The target is a phBC6A51 family helix-turn-helix protein from Clostridium, and the sequence used here may be one domain of it. The binding site lies mostly on helices in its C-terminal half, where leucine, alanine and aromatic side chains sit among charged and polar ones.

Target sequence: MTKLETLTQQEQDFIYEVSRKFITGKSMDKIAEEIGISRRTAFNWAKKFKELIQEQKVEEFSTIEDKVLSVSNELLGSNKLGDRLKGAELYFKTADILQKRAESKPKANKELNTEDILRELGL

The starting design is a 79-residue minibinder that meets the target with two helices: SDEEEEEREIRRIAQEIRMARRIIQILKRLLRQLRASGGSDKEDRRDIRRIRDLLNKGAKLLKKFIRRYRREMRRMRRS

In silico complex, binder last:
Amino acid sequence: MTKLETLTQQEQDFIYEVSRKFITGKSMDKIAEEIGISRRTAFNWAKKFKELIQEQKVEEFSTIEDKVLSVSNELLGSNKLGDRLKGAELYFKTADILQKRAESKPKANKELNTEDILRELGL
Amino acid sequence: SDEEEEEREIRRIAQEIRMARRIIQILKRLLRQLRASGGSDKEDRRDIRRIRDLLNKGAKLLKKFIRRYRREMRRMRRS
Repeated sequence: MTKLETLTQQEQDFIYEVSRKFITGKSMDKIAEEIGISRRTAFNWAKKFKELIQEQKVEEFSTIEDKVLSVSNELLGSNKLGDRLKGAELYFKTADILQKRAESKPKANKELNTEDILRELGL
Repeated sequence: SDEEEEEREIRRIAQEIRMARRIIQILKRLLRQLRASGGSDKEDRRDIRRIRDLLNKGAKLLKKFIRRYRREMRRMRRS
């Protein structure tokens, strides 16, 4: 069984950077360049480490709330209107993503019906 | 345990509600300030529109968070 810790540092850095693409917006080409691997190697590693990347992505997403709140609070405290609007926008975009992930999880049907909730909210 | 996980989820939703309410209040204050300072030039009108859009998005998210919070509270109480 492959654990993240048993991989080379270069492989670990790749998994970490790919798992954070949804935050950073970096392309696969940019990640490959920064790590020092070819585009072909990056593609092969994305396939090879698919499960580890997904596991790391879940871990990164679970910690993102604290980071978003910290960045949003800093921006909201700025004396510049533009920064405060960026802080609000960052929080709402991230919170919307987190809410949509929660709505898509399998749930017990005793009191909840995800499809009804989405319909009620016009989604 | 399932109970500890459920309690953590409820606390997360409560934190999201508090944060959303705080941001909405900040946006309302900014809107009032822009309108009080004239609010008639091109840059101010753009900022006012942006704040209104953000308030609308925030209100929709807050409604979702509150509804989800109520569901999770009912589930924990097993009513």

All structures and outcomes here are computed predictions, so experiments could show something different. Each step is compared with the reference, the best design up to that point.

Step 1 makes Leu54Met in the binder's second helix, where the leucine rests against target Leu85, Glu89 and Phe92. The variant is a poorer predicted binder and is dropped. It cannot be placed reliably on the target, but leucine's compact, branched shape may fit here better than a flexible methionine.

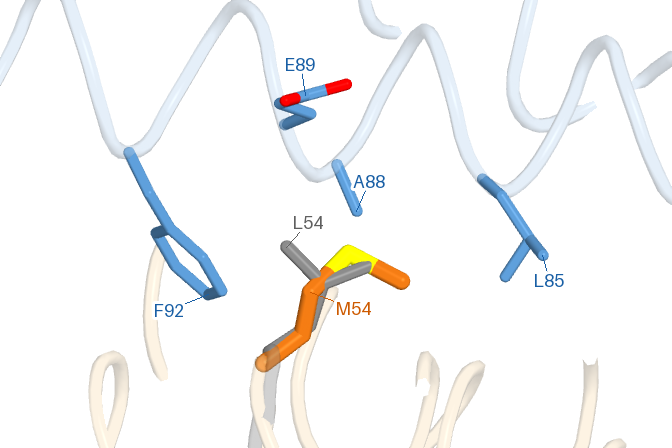
Leu54Met overlaid on the reference, with the old side chain gray, the new one orange, and target Leu85, Ala88, Glu89 and Phe92 blue. Only one of the repeated predictions is pictured each time, with dashes for its possible hydrogen bonds; some don't hold up in repeat predictions, and the text doesn't count them.

Step 2 pairs Arg50Asn with Lys57Ala on the same helix. Arg50 lies against target Leu85 and forms a salt bridge with Glu89, while Lys57 only grazes target Phe92. The result is a poorer predicted binder, with no dependable model of the complex. Short, neutral asparagine cannot keep the salt bridge, a plausible cost, although the two mutations are not tested separately.

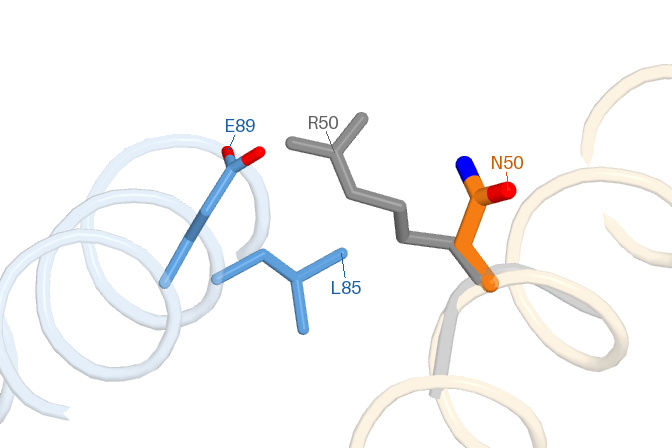
Arg50Asn overlaid on the reference, beside target Leu85 and Glu89.

In step 3, Ala20Lys replaces a first-helix alanine that lightly touches target Tyr91. This gives a poorer predicted binder whose placement is uncertain. A long, charged side chain is probably hard to accommodate so close to the target's aromatic rings.

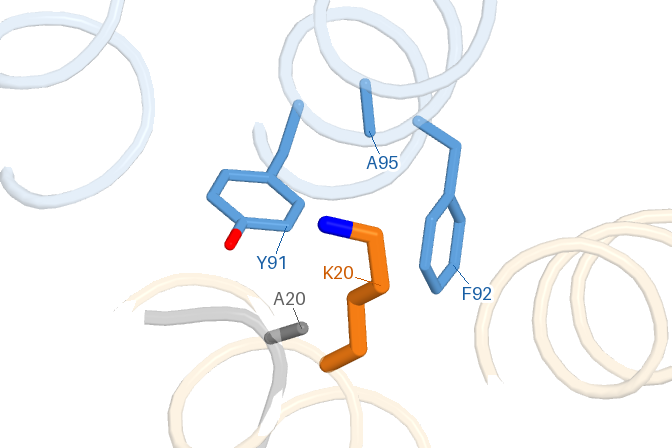
Ala20Lys with target Tyr91, Phe92 and Ala95.

Step 4 combines Leu30Phe and Arg67Met. Leu30, on the first helix, contacts target Leu81 and Arg84, whereas Arg67, on the second, has no lasting contact. The pair makes a poorer predicted binder, and its contacts cannot be assigned. The bulkier ring at position 30 is the likelier cause because that position is in the interface, but either mutation could contribute.

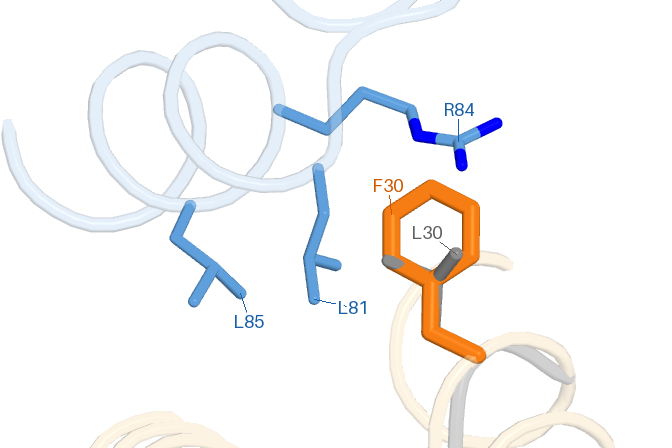
Leu30Phe overlaid on the reference, near target Leu81, Arg84 and Leu85.

Step 5, Arg74His, changes a residue late in the second helix that makes no consistent contact with the target. Predicted binding is about the same, and the starting design remains the reference. Histidine finds no partner either, which likely explains the indifference.

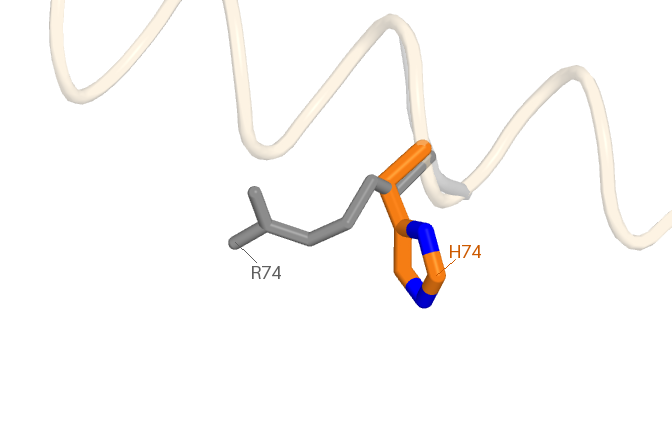
Arg74His with the two binders overlaid and no target residue close enough to draw.

Step 6 introduces Lys57Phe, where the lysine just reaches target Phe92. The variant is a better predicted binder and becomes the reference. The binder shifts on the target, and the new ring lies against target Phe92, Lys93 and Asp96. It probably extends the nonpolar interface by covering both the target's ring and the hydrocarbon parts of its charged neighbours.

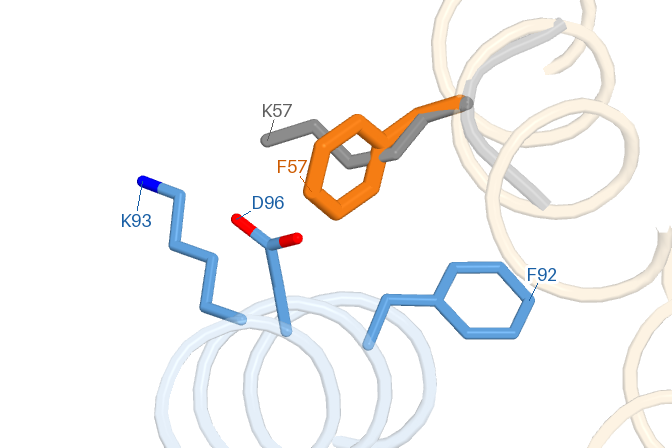
Lys57Phe with the binders overlaid, beside target Phe92, Lys93 and Asp96.

Step 7 brings in Ala20Ile and Tyr69Lys. In the current reference, Ala20 brushes target Tyr91 and Phe92, and the second-helix Tyr69 rests on target Ile117. Together they yield a better predicted binder, and both are carried forward. Ile20 still touches the two rings only lightly, and Lys69 has no stable partner. As the binder repositions, its Glu16 moves away from target Glu65 and exchanges a backbone hydrogen bond with Tyr91 for another hydrogen bond to that residue, while binder Arg22 loses one to target Asn73. Reduced repulsion between the glutamates may help, but neither mutation can be credited alone.

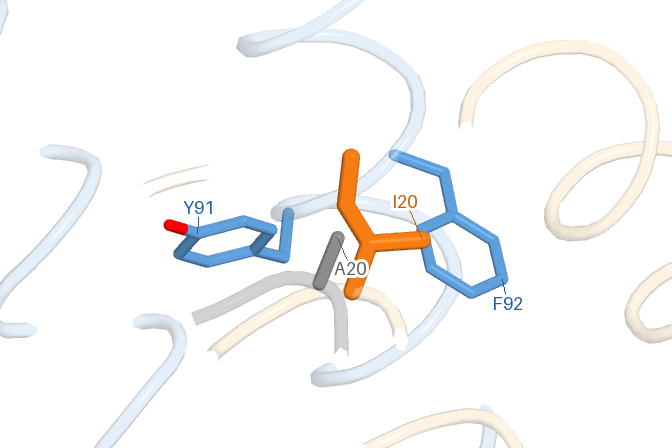
Ala20Ile next to target Tyr91 and Phe92.

Step 8 tries Gly58Trp at a second-helix glycine in marginal contact with target Phe92. A far poorer predicted binder results, with no trustworthy placement. The glycine may allow the helix to approach the target closely, leaving no room for an indole ring.

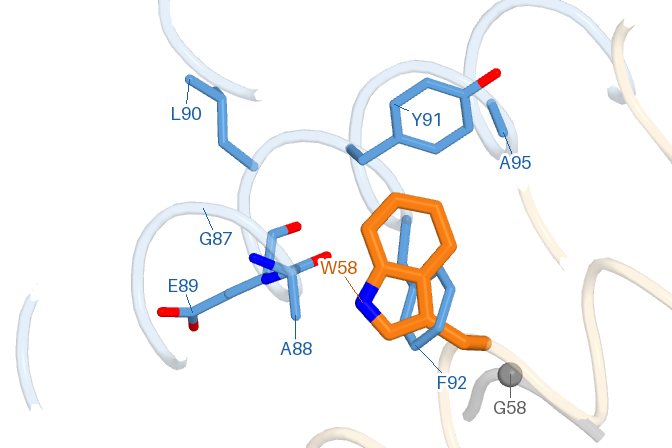
Gly58Trp overlaid on the reference, among target residues including Ala88, Tyr91 and Phe92.

Step 9 makes Ile23Val and Leu61Lys. Ile23, on the first helix, nestles among target Leu76, Ala88, Tyr91 and Phe92, and Leu61, on the second, meets target Phe92, Ala95 and Asp96. This is a much poorer predicted binder, and no convincing complex emerges. Shortening one side chain and charging the other probably weakens the nonpolar cover over Phe92, though each mutation's share is unknown.

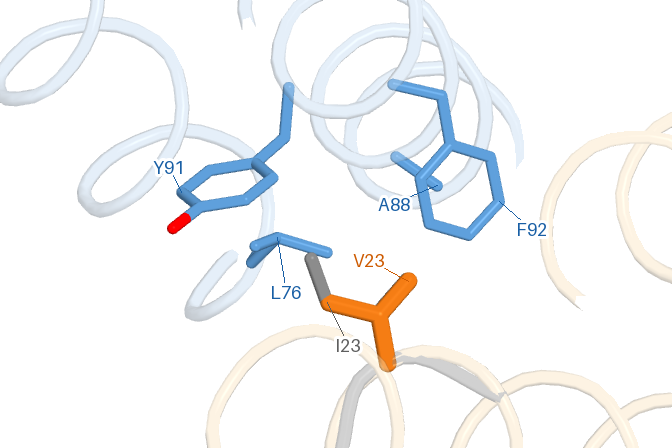
Ile23Val overlaid on the reference, with target Leu76, Ala88, Tyr91 and Phe92.

In step 10, Phe65Thr removes a second-helix ring that sits against target Ala95 and Gln99. The variant is neither a better nor a poorer predicted binder, so the reference stays. Thr65 hydrogen-bonds to Gln99, and binder Lys64 leaves Gln99 for a salt bridge with target Asp96. Hydrogen bonds from binder Glu16 to target Tyr91 and from binder Arg68 to Gln99 disappear. The gains and losses appear to cancel.

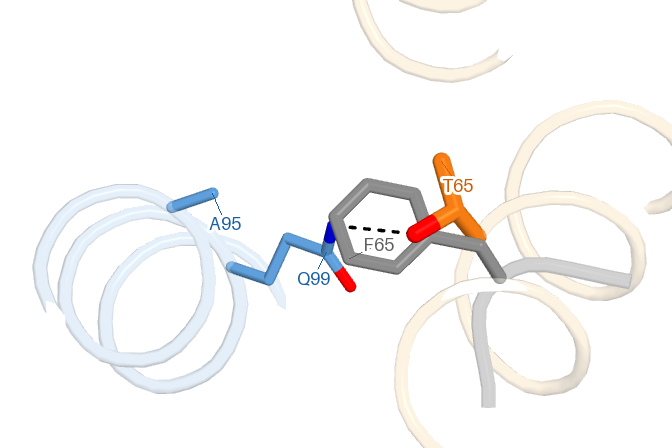
Phe65Thr with target Ala95 and Gln99.

Step 11 is Ile23Gln, at the isoleucine surrounded by target Leu76, Ala88, Tyr91 and Phe92. On its own it produces a far poorer predicted binder. Glutamine still reaches Leu76, Tyr91 and Phe92 but loses Ala88. Similar contacts can hide different chemistry: an amide in this nonpolar setting likely gives up hydrogen bonds to water without replacing them.

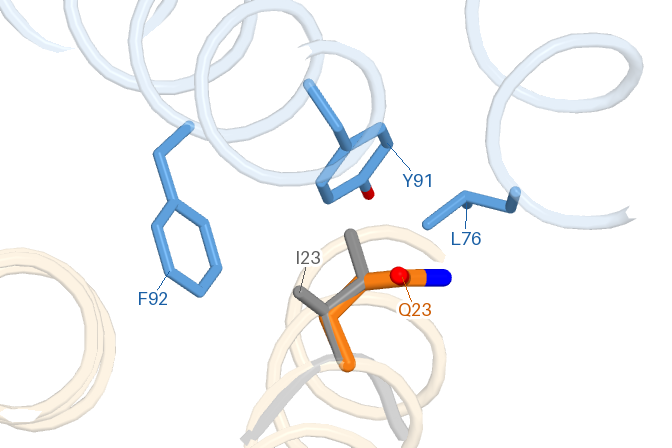
Ile23Gln with the binders overlaid, beside target Leu76, Tyr91 and Phe92.

Step 12 joins Leu61Phe to Phe65Tyr. The leucine contacts target Phe92, Ala95 and Asp96, and the phenylalanine contacts target Ala95 and Gln99. The combination is a much poorer predicted binder and cannot be positioned with confidence. Both side chains grow, so crowding around Ala95 is one possible explanation.

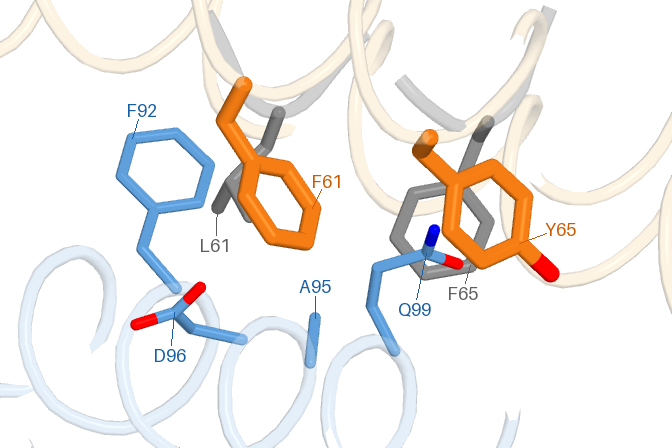
Leu61Phe and Phe65Tyr overlaid on the reference, with target Phe92, Ala95, Asp96 and Gln99.

Step 13, Glu16Arg, reverses the charge of a first-helix residue that hydrogen-bonds to target Tyr91. It gives a better predicted binder, which takes over as the reference. Arg16 forms a salt bridge with target Glu65 and lies along Leu98. Nearby, binder Met19 gains contact with target Leu69, and binder Ile20 settles against Tyr91 and Phe92. The likely benefit is a long, positive side chain that complements the target's glutamate.

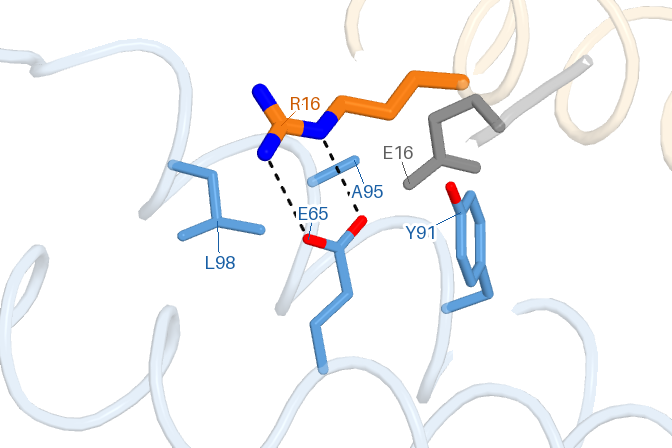
Glu16Arg with target Glu65, Tyr91, Ala95 and Leu98.

Step 14 combines Arg22Tyr and Gly58Met. In this reference the first-helix Arg22 hydrogen-bonds to target Asn73, and Gly58 skims target Phe92. The outcome is a poorer predicted binder. Tyr22 makes only glancing contact with target Asn73 and Leu76. Met58 presses on Phe92, but binder Ile20 and Ile23 lose that ring and binder Leu27 loses target Ala88. Despite new contacts from binder Ile26 and Leu61, methionine may disrupt the central packing, and the missing hydrogen bond may also matter.

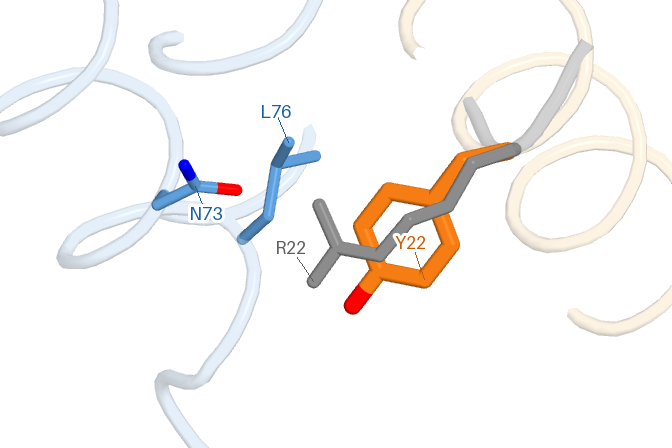
Arg22Tyr near target Asn73 and Leu76.

Step 15 places Leu27Tyr on the first helix, where the leucine fits against target Ala88 and Phe92. The design becomes a far poorer predicted binder, without a reliable bound arrangement. Tyrosine is probably too large for the space, and its hydroxyl may lack a partner.

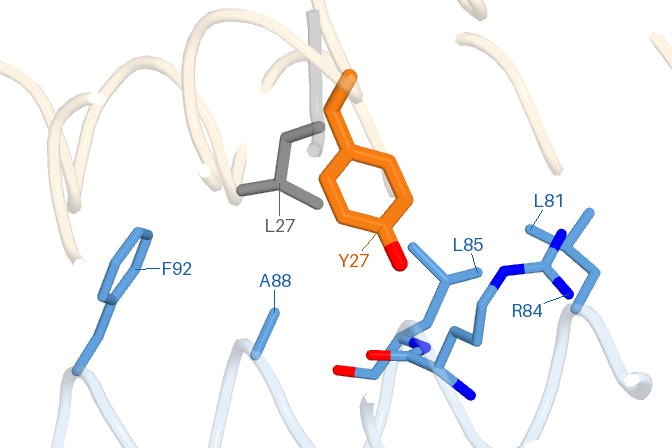
Leu27Tyr with target Leu81, Arg84, Leu85, Ala88 and Phe92.

Step 16 makes Ile51Trp and Arg68Leu on the second helix. Ile51 touches target Leu85, and Arg68 now hydrogen-bonds to the backbone of target Leu98. The variant is a much poorer predicted binder. In a shifted complex, Trp51 contacts target Leu81 and Leu85, Leu68 meets target Ala102, and binder Arg71 bonds to the Ala102 backbone. Binder Ile24 loses target Leu118 and Leu123, and binder Lys28 loses its bond to the Leu123 backbone. Tryptophan's bulk may displace the helix, but the contacts do not clearly explain so large a decline.

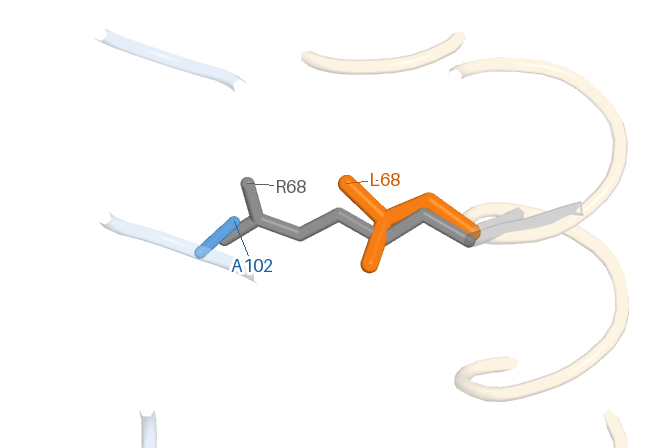
Arg68Leu with the binders overlaid, beside target Ala102.

Step 17 tests Gly58Ile at the glycine that lightly meets target Phe92. It is a far poorer predicted binder, and its position on the target is unresolved. Taken with the tryptophan and methionine variants, this suggests that there is little room here even for a hydrophobic side chain.

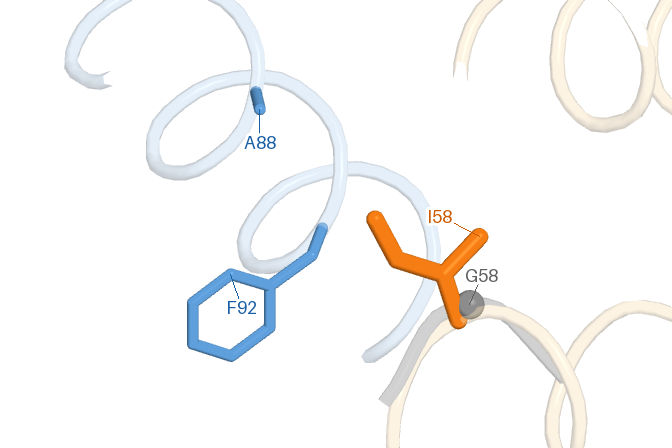
Gly58Ile with target Ala88 and Phe92.

Step 18 pairs Phe65Thr with Arg68Phe. Phe65 rests on target Ala95 and Gln99, and Arg68 bonds to the backbone of target Leu98. The pair makes a better predicted binder, and both mutations are kept. The binder shifts, laying Phe68 across target Gln99, Ala102 and Glu103, while Thr65 only brushes Gln99. Binder Lys64 gains a salt bridge with target Asp96, although binder Ile20 loses target Tyr91 and binder Ile24 loses target Leu118 and Leu123. Phe65Thr alone changed little on an earlier reference, which points to the new ring or to cooperation between the two mutations.

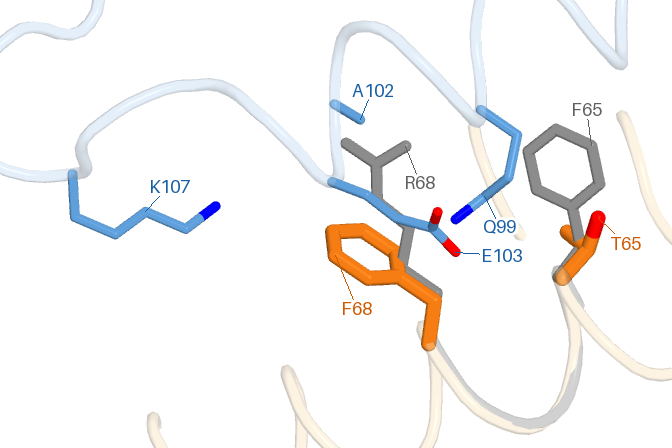
Arg68Phe and Phe65Thr with the binders overlaid, near target Gln99, Ala102, Glu103 and Lys107.

The best design overall comes from step 18 and carries Glu16Arg, Ala20Ile, Lys57Phe, Phe65Thr, Arg68Phe and Tyr69Lys. It is a far better predicted binder than the starting design, and its interface is modelled with confidence.

Final sequence: SDEEEEEREIRRIAQRIRMIRRIIQILKRLLRQLRASGGSDKEDRRDIRRIRDLLNFGAKLLKKTIRFKRREMRRMRRS

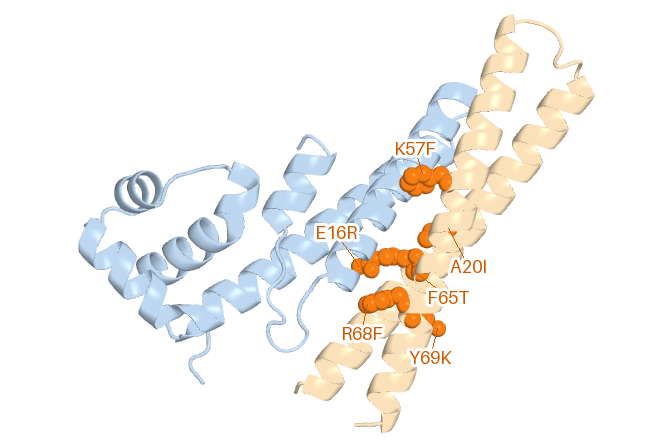
The final complex, with the target pale blue, the binder pale orange and side chains that differ from the start as orange spheres.

The predictions favor a binder that surrounds target Phe92 and its neighbours with closely fitted nonpolar side chains: isoleucine at binder positions 20 and 23, leucine at 27, 54 and 61, and phenylalanine at 57. Binder Met19 extends this surface to target Leu69 and Tyr91, and binder Leu30, Leu34 and Ile51 cover the patch formed by target Leu81 and Leu85. Toward target Ala102, the favored combination is an aromatic ring at binder position 68 with a small threonine at 65.

Around this core, the predictions favor positive side chains facing the target's acids, with binder Arg16, Arg50 and Lys64 pairing with target Glu65, Glu89 and Asp96, respectively. Binder Arg22 adds a hydrogen bond to target Asn73, and position 58 is best left as glycine. The predictions argue against lysine at 20, glutamine at 23, tyrosine at 27 and methionine at 54. They also disfavor aromatic rings at 30, 51 and 61, valine at 23 and lysine at 61, with less certainty because those mutations are only tested alongside others.